# Edits at an antibody interface on a haloarchaeal STAS/SEC14 domain

## The covered surface and the starting template

The surface covered by this antibody is mostly helical, edged by loops and one strand residue. It mixes greasy patches with charged side chains of both signs, so a binder must offer both nonpolar contact and well-placed polar groups. The target is a STAS/SEC14 domain-containing protein from an unclassified *Haloarcula*. The binder is an antibody Fv, a heavy-chain and a light-chain variable domain, numbered sequentially along each chain.

Target sequence: MSATESVQNWDVRIEDNTVVVELPENIKFDQQTGEKINQQFFVATGQTHVESVLTLLRVEEPLSSGLFEEVKRGANKAAVDGATRWAIYFQEKIKGMAFESNIEGLETKVFENEQRARDWVY

Starting binder sequence: VH: QVQLQESGPGLVKPSETLSLTCTVSGGSIRYKYWTWIRQPPGKGLEWIGYIFFTGSTRYNPSLKSRVTISVDTSKSQFSLKLSSVTAADTAVYYCATIDISSPDYYPAMDVWGHGTTVTVSS VL: DIQMTQSPSSVSASVGDRVTITCRASQGIRILLAWYQQKPGKAPKLLIYAASKLESGVPSRFSGSGSGTDFTLTISSLQPEDFATYYCQQGMRGLSTFGQGTKVEIK

This is the structural model for those sequences.
Amino acid sequence: MSATESVQNWDVRIEDNTVVVELPENIKFDQQTGEKINQQFFVATGQTHVESVLTLLRVEEPLSSGLFEEVKRGANKAAVDGATRWAIYFQEKIKGMAFESNIEGLETKVFENEQRARDWVY
Amino acid sequence: QVQLQESGPGLVKPSETLSLTCTVSGGSIRYKYWTWIRQPPGKGLEWIGYIFFTGSTRYNPSLKSRVTISVDTSKSQFSLKLSSVTAADTAVYYCATIDISSPDYYPAMDVWGHGTTVTVSS
Amino acid sequence: DIQMTQSPSSVSASVGDRVTITCRASQGIRILLAWYQQKPGKAPKLLIYAASKLESGVPSRFSGSGSGTDFTLTISSLQPEDFATYYCQQGMRGLSTFGQGTKVEIK
């Protein structure tokens, strides 16, 4: 893999007790990418004292059913691990609402302001 | 649907380590929490702990100092070790699954083994 | 540490009766609650998950309700095969706990 091809443009990280999933504007949305994100997400939510999730949904492309399958699996994992809140920052309200509609088992909220999303889960 | 079968010695001496194996058949071990539960004679159910298929564990705080749960993915088995047993550890021991492989929300113990009785006696 | 308290500890009922069992969590657990049925000498069987969703193959006379801290299992018309012990279980926040059980007996 060349250096120009090694960059994944999404990120999963832990900030305090929150798992942050950053989905950039130009993310390639296929089932394989969703599964790769979940591999890191499952490890992150498994850490002791994780209490919440924050998704930075900057995606410009339509959200696919394959991605939503992985969102649902991620939500189930997070709920069993003890997370209670999932904030979704959106650039487009329709996408934020669609993303939110696939999450059960946790209190979810969508936000058009990133700082408000962070304040709600931190 | 997965099937679970507990195995191990039915009699354990005080102060020794109780060791049980749950063998998984008829399905994938991926996307599952592998759970141990026990029930002393005439009493209710007590959750012991779980391991996620990637190795992440959580234990009942009252047992945590004495419990180890591990998984062997190559053998489709997971195990329970409970050290320094006393008569109070006499119980039926069950293994069970929590399955998050379906995108449908399902964070409950949907498949149980048949149980194996362990008696702690000198 | 979330404690689950079931009421009553036992109920004596006749076939056809409506039976209601309650479960109270010491802290809010939203809908992360399951109900199990256990007959003597058998493993528990899942009835209800996510507080109100019926497990496949479970008769529709079983229903669950509640959210937060107060939950109810209802058997609308008790059948002979429903005499058993019922347990609630918090569906999880890093740890799992069961209620102490409710025995449903023939009157």
């Amino acid at each position: 893999m060349s250096a120009t091809e090694s960059v994944q443009n999404w990120d999963v990280r832990i900030e305090d007790n929150t798992v942050v999933v950053e989905l950039p504007e130009n993310i390639k949305f296929d089932q394989q990418t969703g599964e790769k994100i979940n591999q890191q997400f499952f490890v992150a939510t498994g850490q002791t004292h994780v209490e919440s999730v924050l998704t930075l949904l900057r995606v410009e492309e339509p959200l696919s059913s394959g991605l939503f399958e992985e969102v649902k699996r991620g939500a189930n994992k997070a709920a069993v691990d003890g997370a209670t809140r999932w904030a979704i920052y959106f650039q487009e309200k329709i996408k934020g609402m669609a993303f939110e509609s696939n999450i059960e088992g946790l209190e979810t909220k969508v936000f058009e302001n990133e700082q408000r999303a962070r304040d709600w889960v931190y | 649907q997965v099937q679970l079968q507990e195995s191990g010695p039915g009699l354990v001496k005080p102060s020794e380590t109780l060791s049980l194996t749950c063998t998984v058949s008829g399905g994938s071990i991926r996307y599952k929490y592998w759970t141990w539960i026990r029930q002393p004679p005439g009493k209710g159910l007590e959750w012991i702990g779980y391991i996620f298929f990637t190795g992440s564990t959580r234990y009942n705080p009252s047992l945590k100092s004495r419990v180890t749960i591990s998984v062997d993915t190559s053998k489709s088995q997971f195990s329970l070790k409970l050290s320094s047993v006393t008569a109070a550890d006499t119980a039926v021991y069950y293994c069970a699954t929590i399955d998050i492989s379906s995108p449908d929300y399902y964070p409950a113990m949907d498949v149980w083994g048949h149980g194996t009785t362990v008696t702690v006696s000198s | 540490d979330i404690q689950m308290t079931q009421s009553p500890s036992s109920v004596s009922a006749s076939v056809g009766d409506r039976v209601t069992i309650t479960c109270r969590a010491s802290q809010g657990i939203r809908i992360l609650l399951a109900w199990y049925q256990q007959k003597p000498g058998k493993a528990p069987k899942l009835l209800i998950y996510a507080a109100s969703k019926l497990e496949s193959g479970v008769p529709s006379r079983f229903s669950g309700s509640g959210s937060g801290t107060d939950f109810t299992l209802t058997i609308s018309s008790l059948q002979p095969e429903d005499f058993a012990t019922y347990y609630c279980q918090q569906g999880m926040r890093g740890l799992s706990t069961f209620g102490q059980g409710t025995k449903v007996e023939i009157k």

Every structure and outcome below is computed, not measured, and experiments could disagree.

On the target, helices supply F42, V43, E69, K72, R73, N76, K77, A79, V80 and D81, while E104, G105, L106 and E107 form an edge. In the starting model, heavy-chain Y31 and F52 cover target F42, and heavy-chain Y33 reaches K77, V80 and D81. The third heavy-chain loop (CDR-H3) runs along E69, K72, R73, N76 and K77. The light chain sits over the edge, with K53 paired to target E104.

Each variant is compared with the template, the best design so far. A variant replaces the template only if it is predicted to be better.

## Heavy-chain I98Q with light-chain R30S

The first variant changes two residues. Heavy-chain I98, in CDR-H3, only grazes target V80. Light-chain R30, in CDR-L1, hydrogen-bonds through its side chain to the backbone of L106 and lies against L106 and E107. The pair is expected to be a much weaker binder, and the template stands. Q98 has no steady contact, and S30 keeps only a slight touch on G105. Glutamine is polar where isoleucine was greasy, and serine is much shorter than arginine; either change could contribute, and this variant cannot separate them.

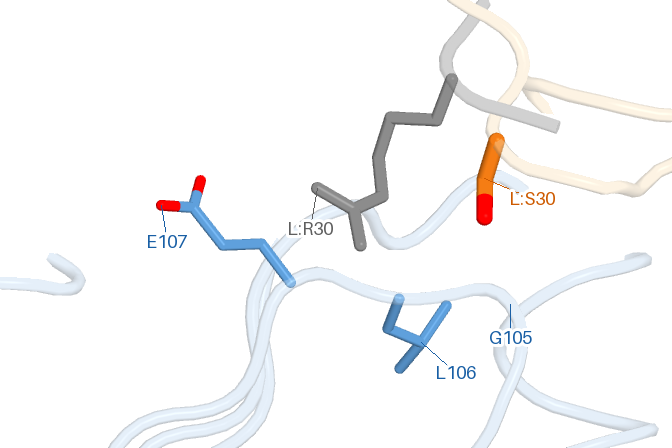
Light-chain R30S near target G105, L106 and E107, with the old side chain in gray, the new one in orange and the target's residues in blue. The close-ups each come from a single predicted structure, whose polar contacts are dashed; only those that persist from model to model count as bonds in the text.

## Heavy-chain I98T with heavy-chain P103I

Here I98 becomes threonine, while P103, which rests against target E69 and K72 from CDR-H3, becomes isoleucine. Predicted affinity is far lower, so the template is kept. Neither new residue is placed reliably by the model, so there are no contacts from which to explain the loss, and the two edits share it.

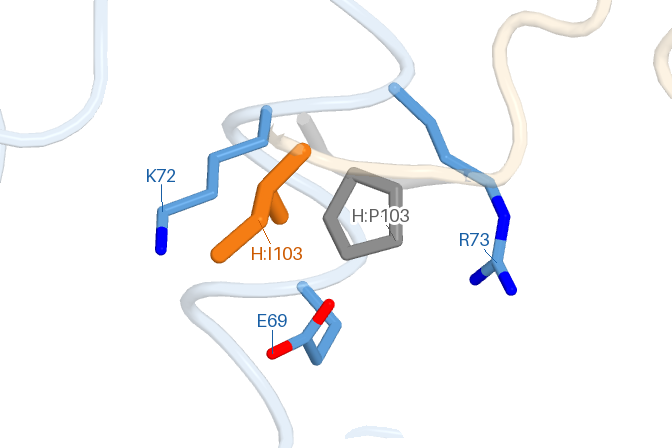
Heavy-chain P103I near target E69, K72 and R73.

## Heavy-chain P103D

This edit changes P103 alone, replacing its nonpolar contact with E69 and K72 by an acidic side chain. The calculation strongly disfavors it, and the template is unchanged. D103 does form a salt bridge with target K72, as opposite charges should. Elsewhere, however, the backbone hydrogen bond from heavy-chain S101 to R73 disappears, as does light-chain L32's contact with G105. The new charge pair apparently does not repay what is lost around it.

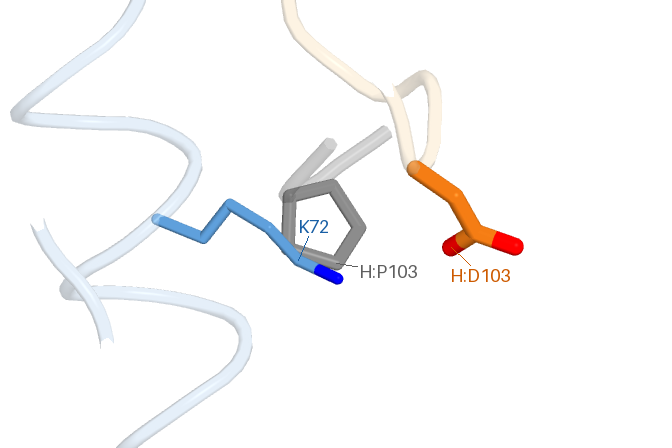
Heavy-chain P103D near target K72, with the old binder laid onto the new pose.

## Heavy-chain F52Y with heavy-chain Y106N

F52, in CDR-H2, covers target F42 and K77; Y106, in CDR-H3, makes slight contact with N76. The variant gives them a hydroxyl-bearing ring and a small polar side chain, respectively. It is expected to be a much weaker binder and is not carried forward. The model settles on no dependable position for either residue, so the cause stays open and neither edit can be singled out.

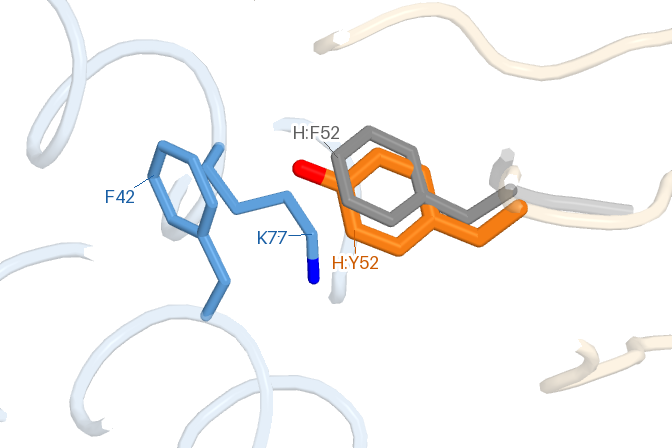
Heavy-chain F52Y near target F42 and K77, with the variant laid onto the earlier design's pose.

## Light-chain K53R

K53, in CDR-L2, forms a salt bridge with target E104. Arginine keeps the positive charge on a larger head group. Predicted affinity is essentially unchanged, and the template remains. R53 makes the same salt bridge, although light-chain L32 loses its contact with G105. The likely reason for the near-tie is that the charge, the feature E104 responds to, is conserved.

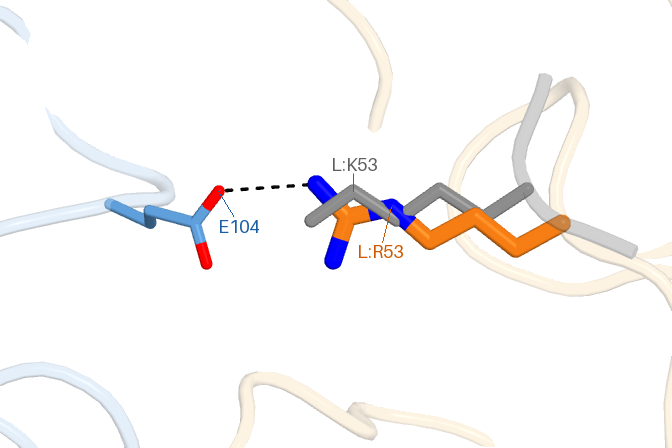
Light-chain K53R near target E104.

## Heavy-chain I100Y

I100, in CDR-H3, lies against target N76 and K77. Tyrosine is bulkier, aromatic and partly polar. The calculation puts this variant far below the template, which is retained. Y100 has no reliably modelled position. The added size may be hard to fit where isoleucine sits, but the contacts cannot confirm it.

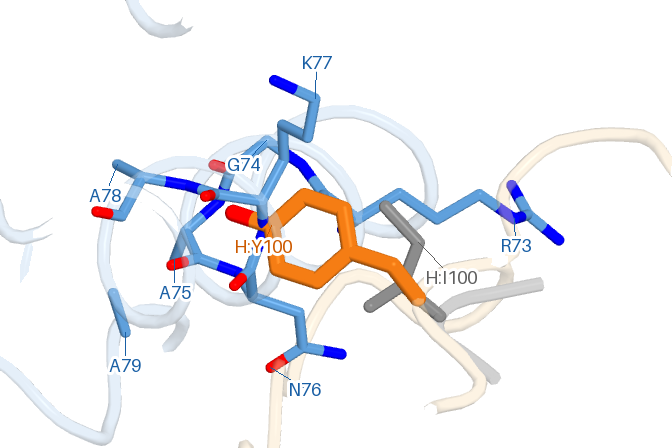
Heavy-chain I100Y near target R73 through A79, with the variant laid onto the earlier design's pose.

## Light-chain R30E

This edit returns to light-chain R30, which touches L106 and E107 in the template, and reverses its charge. The variant is predicted to bind about as well as the template, which stays in place. E30 lies against G105 and L106 but loses the hydrogen bond to the L106 backbone. Meanwhile heavy-chain Y105 gains a backbone hydrogen bond to N76, and heavy-chain Y106 gains contact with E104. These gains may offset the loss. The result also suggests that arginine is not essential here, which makes R30S a less likely sole cause of the first variant's collapse.

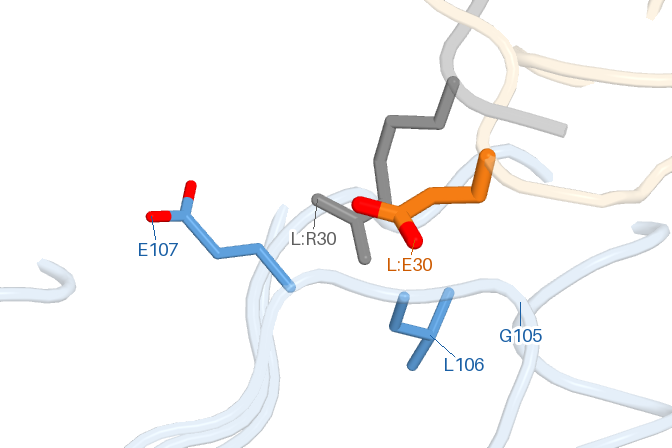
Light-chain R30E near target G105, L106 and E107.

## Heavy-chain Y33W with heavy-chain Y106S

Y33, in CDR-H1, lies against target K77 and V80, and its side chain hydrogen-bonds to D81 and to the backbone of K77. It becomes tryptophan, while Y106, with its slight contact to N76, becomes serine. The variant is expected to be a far weaker binder, and the template holds. Neither replacement has a trustworthy modelled position. Tryptophan lacks tyrosine's hydroxyl and is larger, which could matter at position 33, but the Y106S edit prevents a firm assignment.

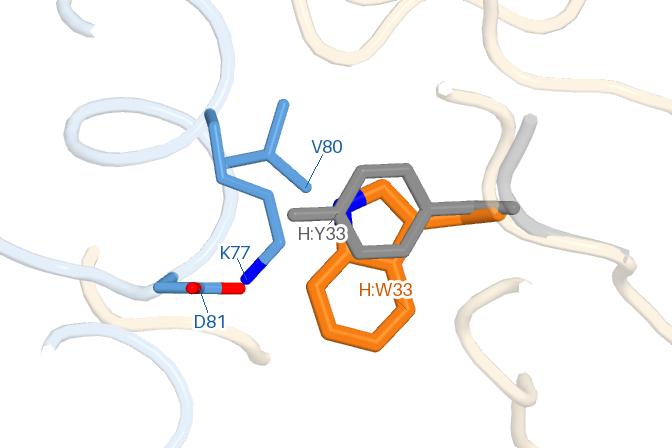
Heavy-chain Y33W near target K77, V80 and D81, with the variant laid onto the earlier design's pose.

## Heavy-chain R30S with light-chain R30I

Two arginines that share a number change together. Heavy-chain R30, in CDR-H1, has no steady contact with the target; light-chain R30 is the residue that touches L106 and E107. This variant is favored by the calculation and becomes the new template. Heavy-chain S30 still touches nothing steadily, whereas light-chain I30 lies against G105 and L106. Light-chain L32 now reaches A79, heavy-chain Y105 gains a backbone hydrogen bond to N76, and Y106 contacts E104. Isoleucine plausibly suits the nonpolar side of L106, yet the shares of the two edits remain unresolved.

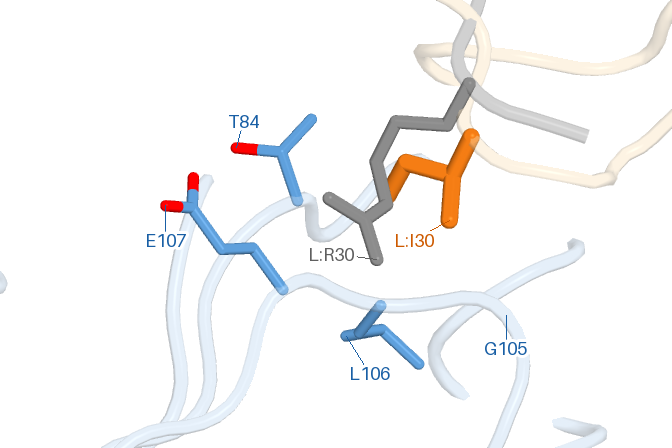
Light-chain R30I near target T84, G105, L106 and E107.

## Light-chain G91E

G91, in CDR-L3, just grazes target A79. Glutamate gives this position a long, charged side chain. Predicted affinity falls sharply, and the template is kept. E91 makes only slight contact with A79 and V80. Both are small or greasy residues that offer a negative charge no partner, a plausible reason for the loss.

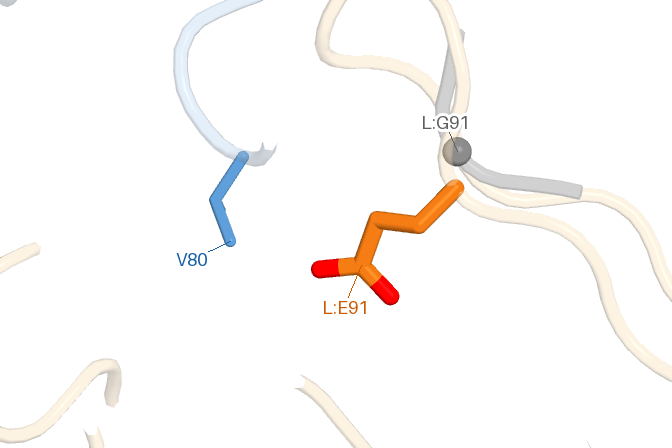
Light-chain G91E near target V80.

## Heavy-chain Y33R

Y33 is now changed alone, exchanging its ring and hydroxyl, which serve K77, V80 and D81, for a long, positively charged side chain. The calculation strongly disfavors the variant, so the template does not move. R33 cannot be placed with confidence. Arginine could in principle attract D81, but it would also bring positive charge near K77 and give up the aromatic ring.

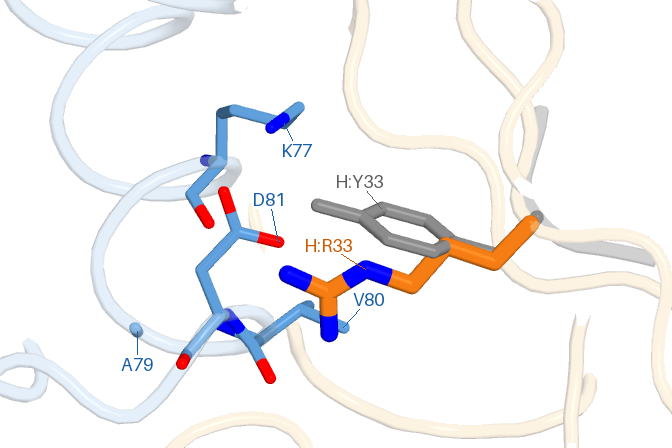
Heavy-chain Y33R near target K77, A79, V80 and D81, with the variant laid onto the earlier design's pose.

## Heavy-chain Y106K

In the current template, Y106 lies against target E104 and its side chain hydrogen-bonds to that residue's backbone. Lysine removes the ring and adds a positive charge. The variant is predicted to be on a par with the template, which is retained. K106 finds no steady contact, even with acidic E104 nearby. Neighboring CDR-H3 residues exchange contacts around N76, and D104 loses a salt bridge with K72. The gains and losses may roughly cancel.

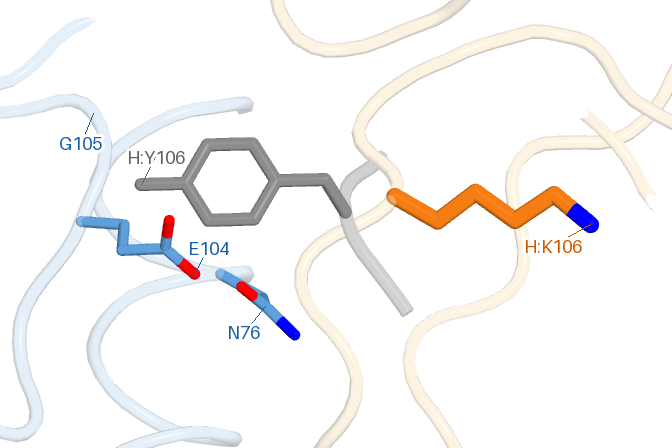
Heavy-chain Y106K near target N76, E104 and G105.

## Heavy-chain Y105F

Y105, the neighboring residue, holds N76 through a backbone hydrogen bond. Phenylalanine differs only by lacking the hydroxyl. The variant is expected to be a stronger binder and becomes the template. F105 lies against N76, A79, E104 and G105, while D104 takes over the backbone hydrogen bond to N76. The D104 salt bridge with K72 and Y106's contact with E104 are lost. A purely nonpolar ring probably fits this contact better than one carrying a hydroxyl.

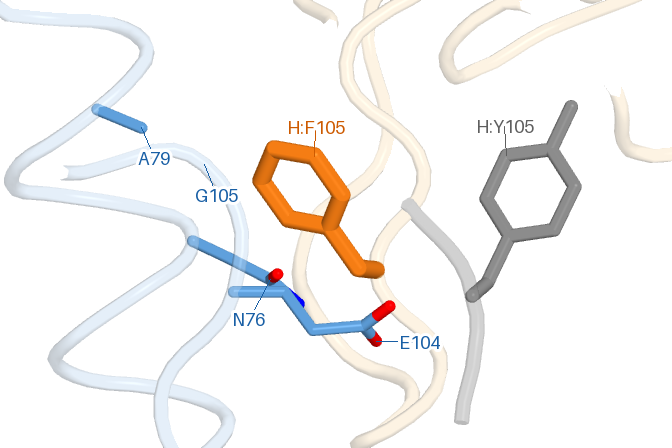
Heavy-chain Y105F near target N76, A79, E104 and G105.

## Heavy-chain F52D

F52 covers target F42 and K77. Aspartate trades that aromatic surface for a short, negatively charged side chain. Predicted affinity is higher, and this variant is the next template. D52 forms a salt bridge with K77, though it also sits close to D81, a like charge. Heavy-chain F53 now covers F42 and K77, and T54 touches F42. The aromatic contact is thus passed to a neighbor while K77 gains an opposite charge, a likely basis for the improvement.

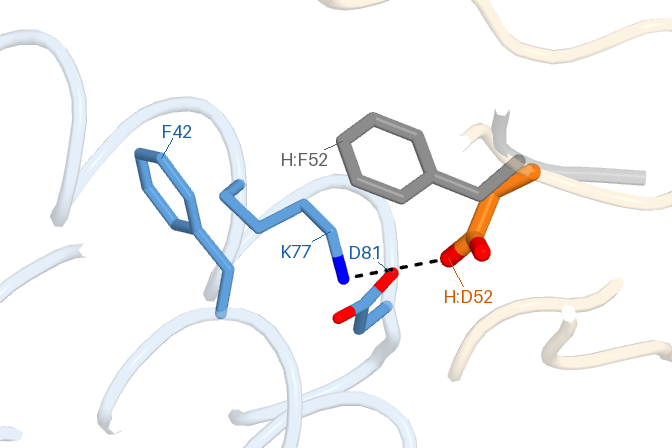
Heavy-chain F52D near target F42, K77 and D81.

## Heavy-chain S56N

S56, in CDR-H2, rests against target G46. Asparagine is somewhat larger and still polar. The calculation finds no meaningful difference, and the template stays. N56 keeps the same contact with G46, consistent with a mild change in size and no change in charge.

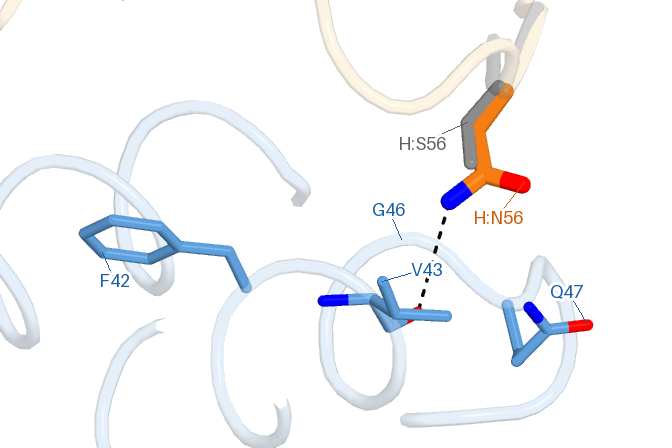
Heavy-chain S56N near target F42, V43, G46 and Q47.

## The final design

The best design overall is the template carrying heavy-chain R30S, Y105F and F52D with light-chain R30I. It is predicted to bind far more strongly than the starting antibody.

Final binder sequence: VH: QVQLQESGPGLVKPSETLSLTCTVSGGSISYKYWTWIRQPPGKGLEWIGYIDFTGSTRYNPSLKSRVTISVDTSKSQFSLKLSSVTAADTAVYYCATIDISSPDFYPAMDVWGHGTTVTVSS VL: DIQMTQSPSSVSASVGDRVTITCRASQGIIILLAWYQQKPGKAPKLLIYAASKLESGVPSRFSGSGSGTDFTLTISSLQPEDFATYYCQQGMRGLSTFGQGTKVEIK

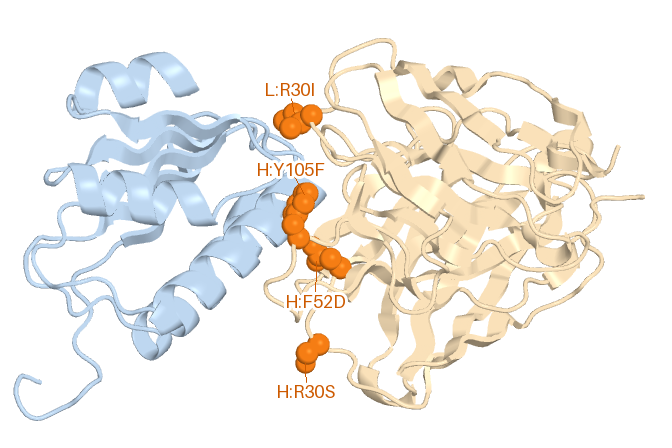
The whole final complex, with the target in pale blue, the binder in pale orange and the side chains that differ from the start as orange spheres.

## What this target wants from a binder

The predictions favor an interface carried mainly by the heavy chain. Around F42 and K77, they favor aromatic cover from Y31 and F53 beside an acidic residue at 52. Position 33 favors tyrosine, which meets K77, V80 and D81; arginine is disfavored there, and tryptophan is doubtful because it was tested only alongside another edit. In CDR-H3, the predictions favor isoleucine at 100, proline at 103 and phenylalanine at 105. Polar replacements of I98 appear only in poor double variants, so keeping it greasy is a cautious choice. Position 106 tolerates lysine, while asparagine and serine remain unresolved.

On the light chain, a positive charge at 53 suits E104, and a nonpolar residue at 30 seems to suit G105 and L106, though its benefit was not isolated. Glycine at 91 is best left small. The broader caution is that a new charge pair does not guarantee a gain: D52 accompanies an improvement, whereas D103 pairs with K72 and still falls far behind.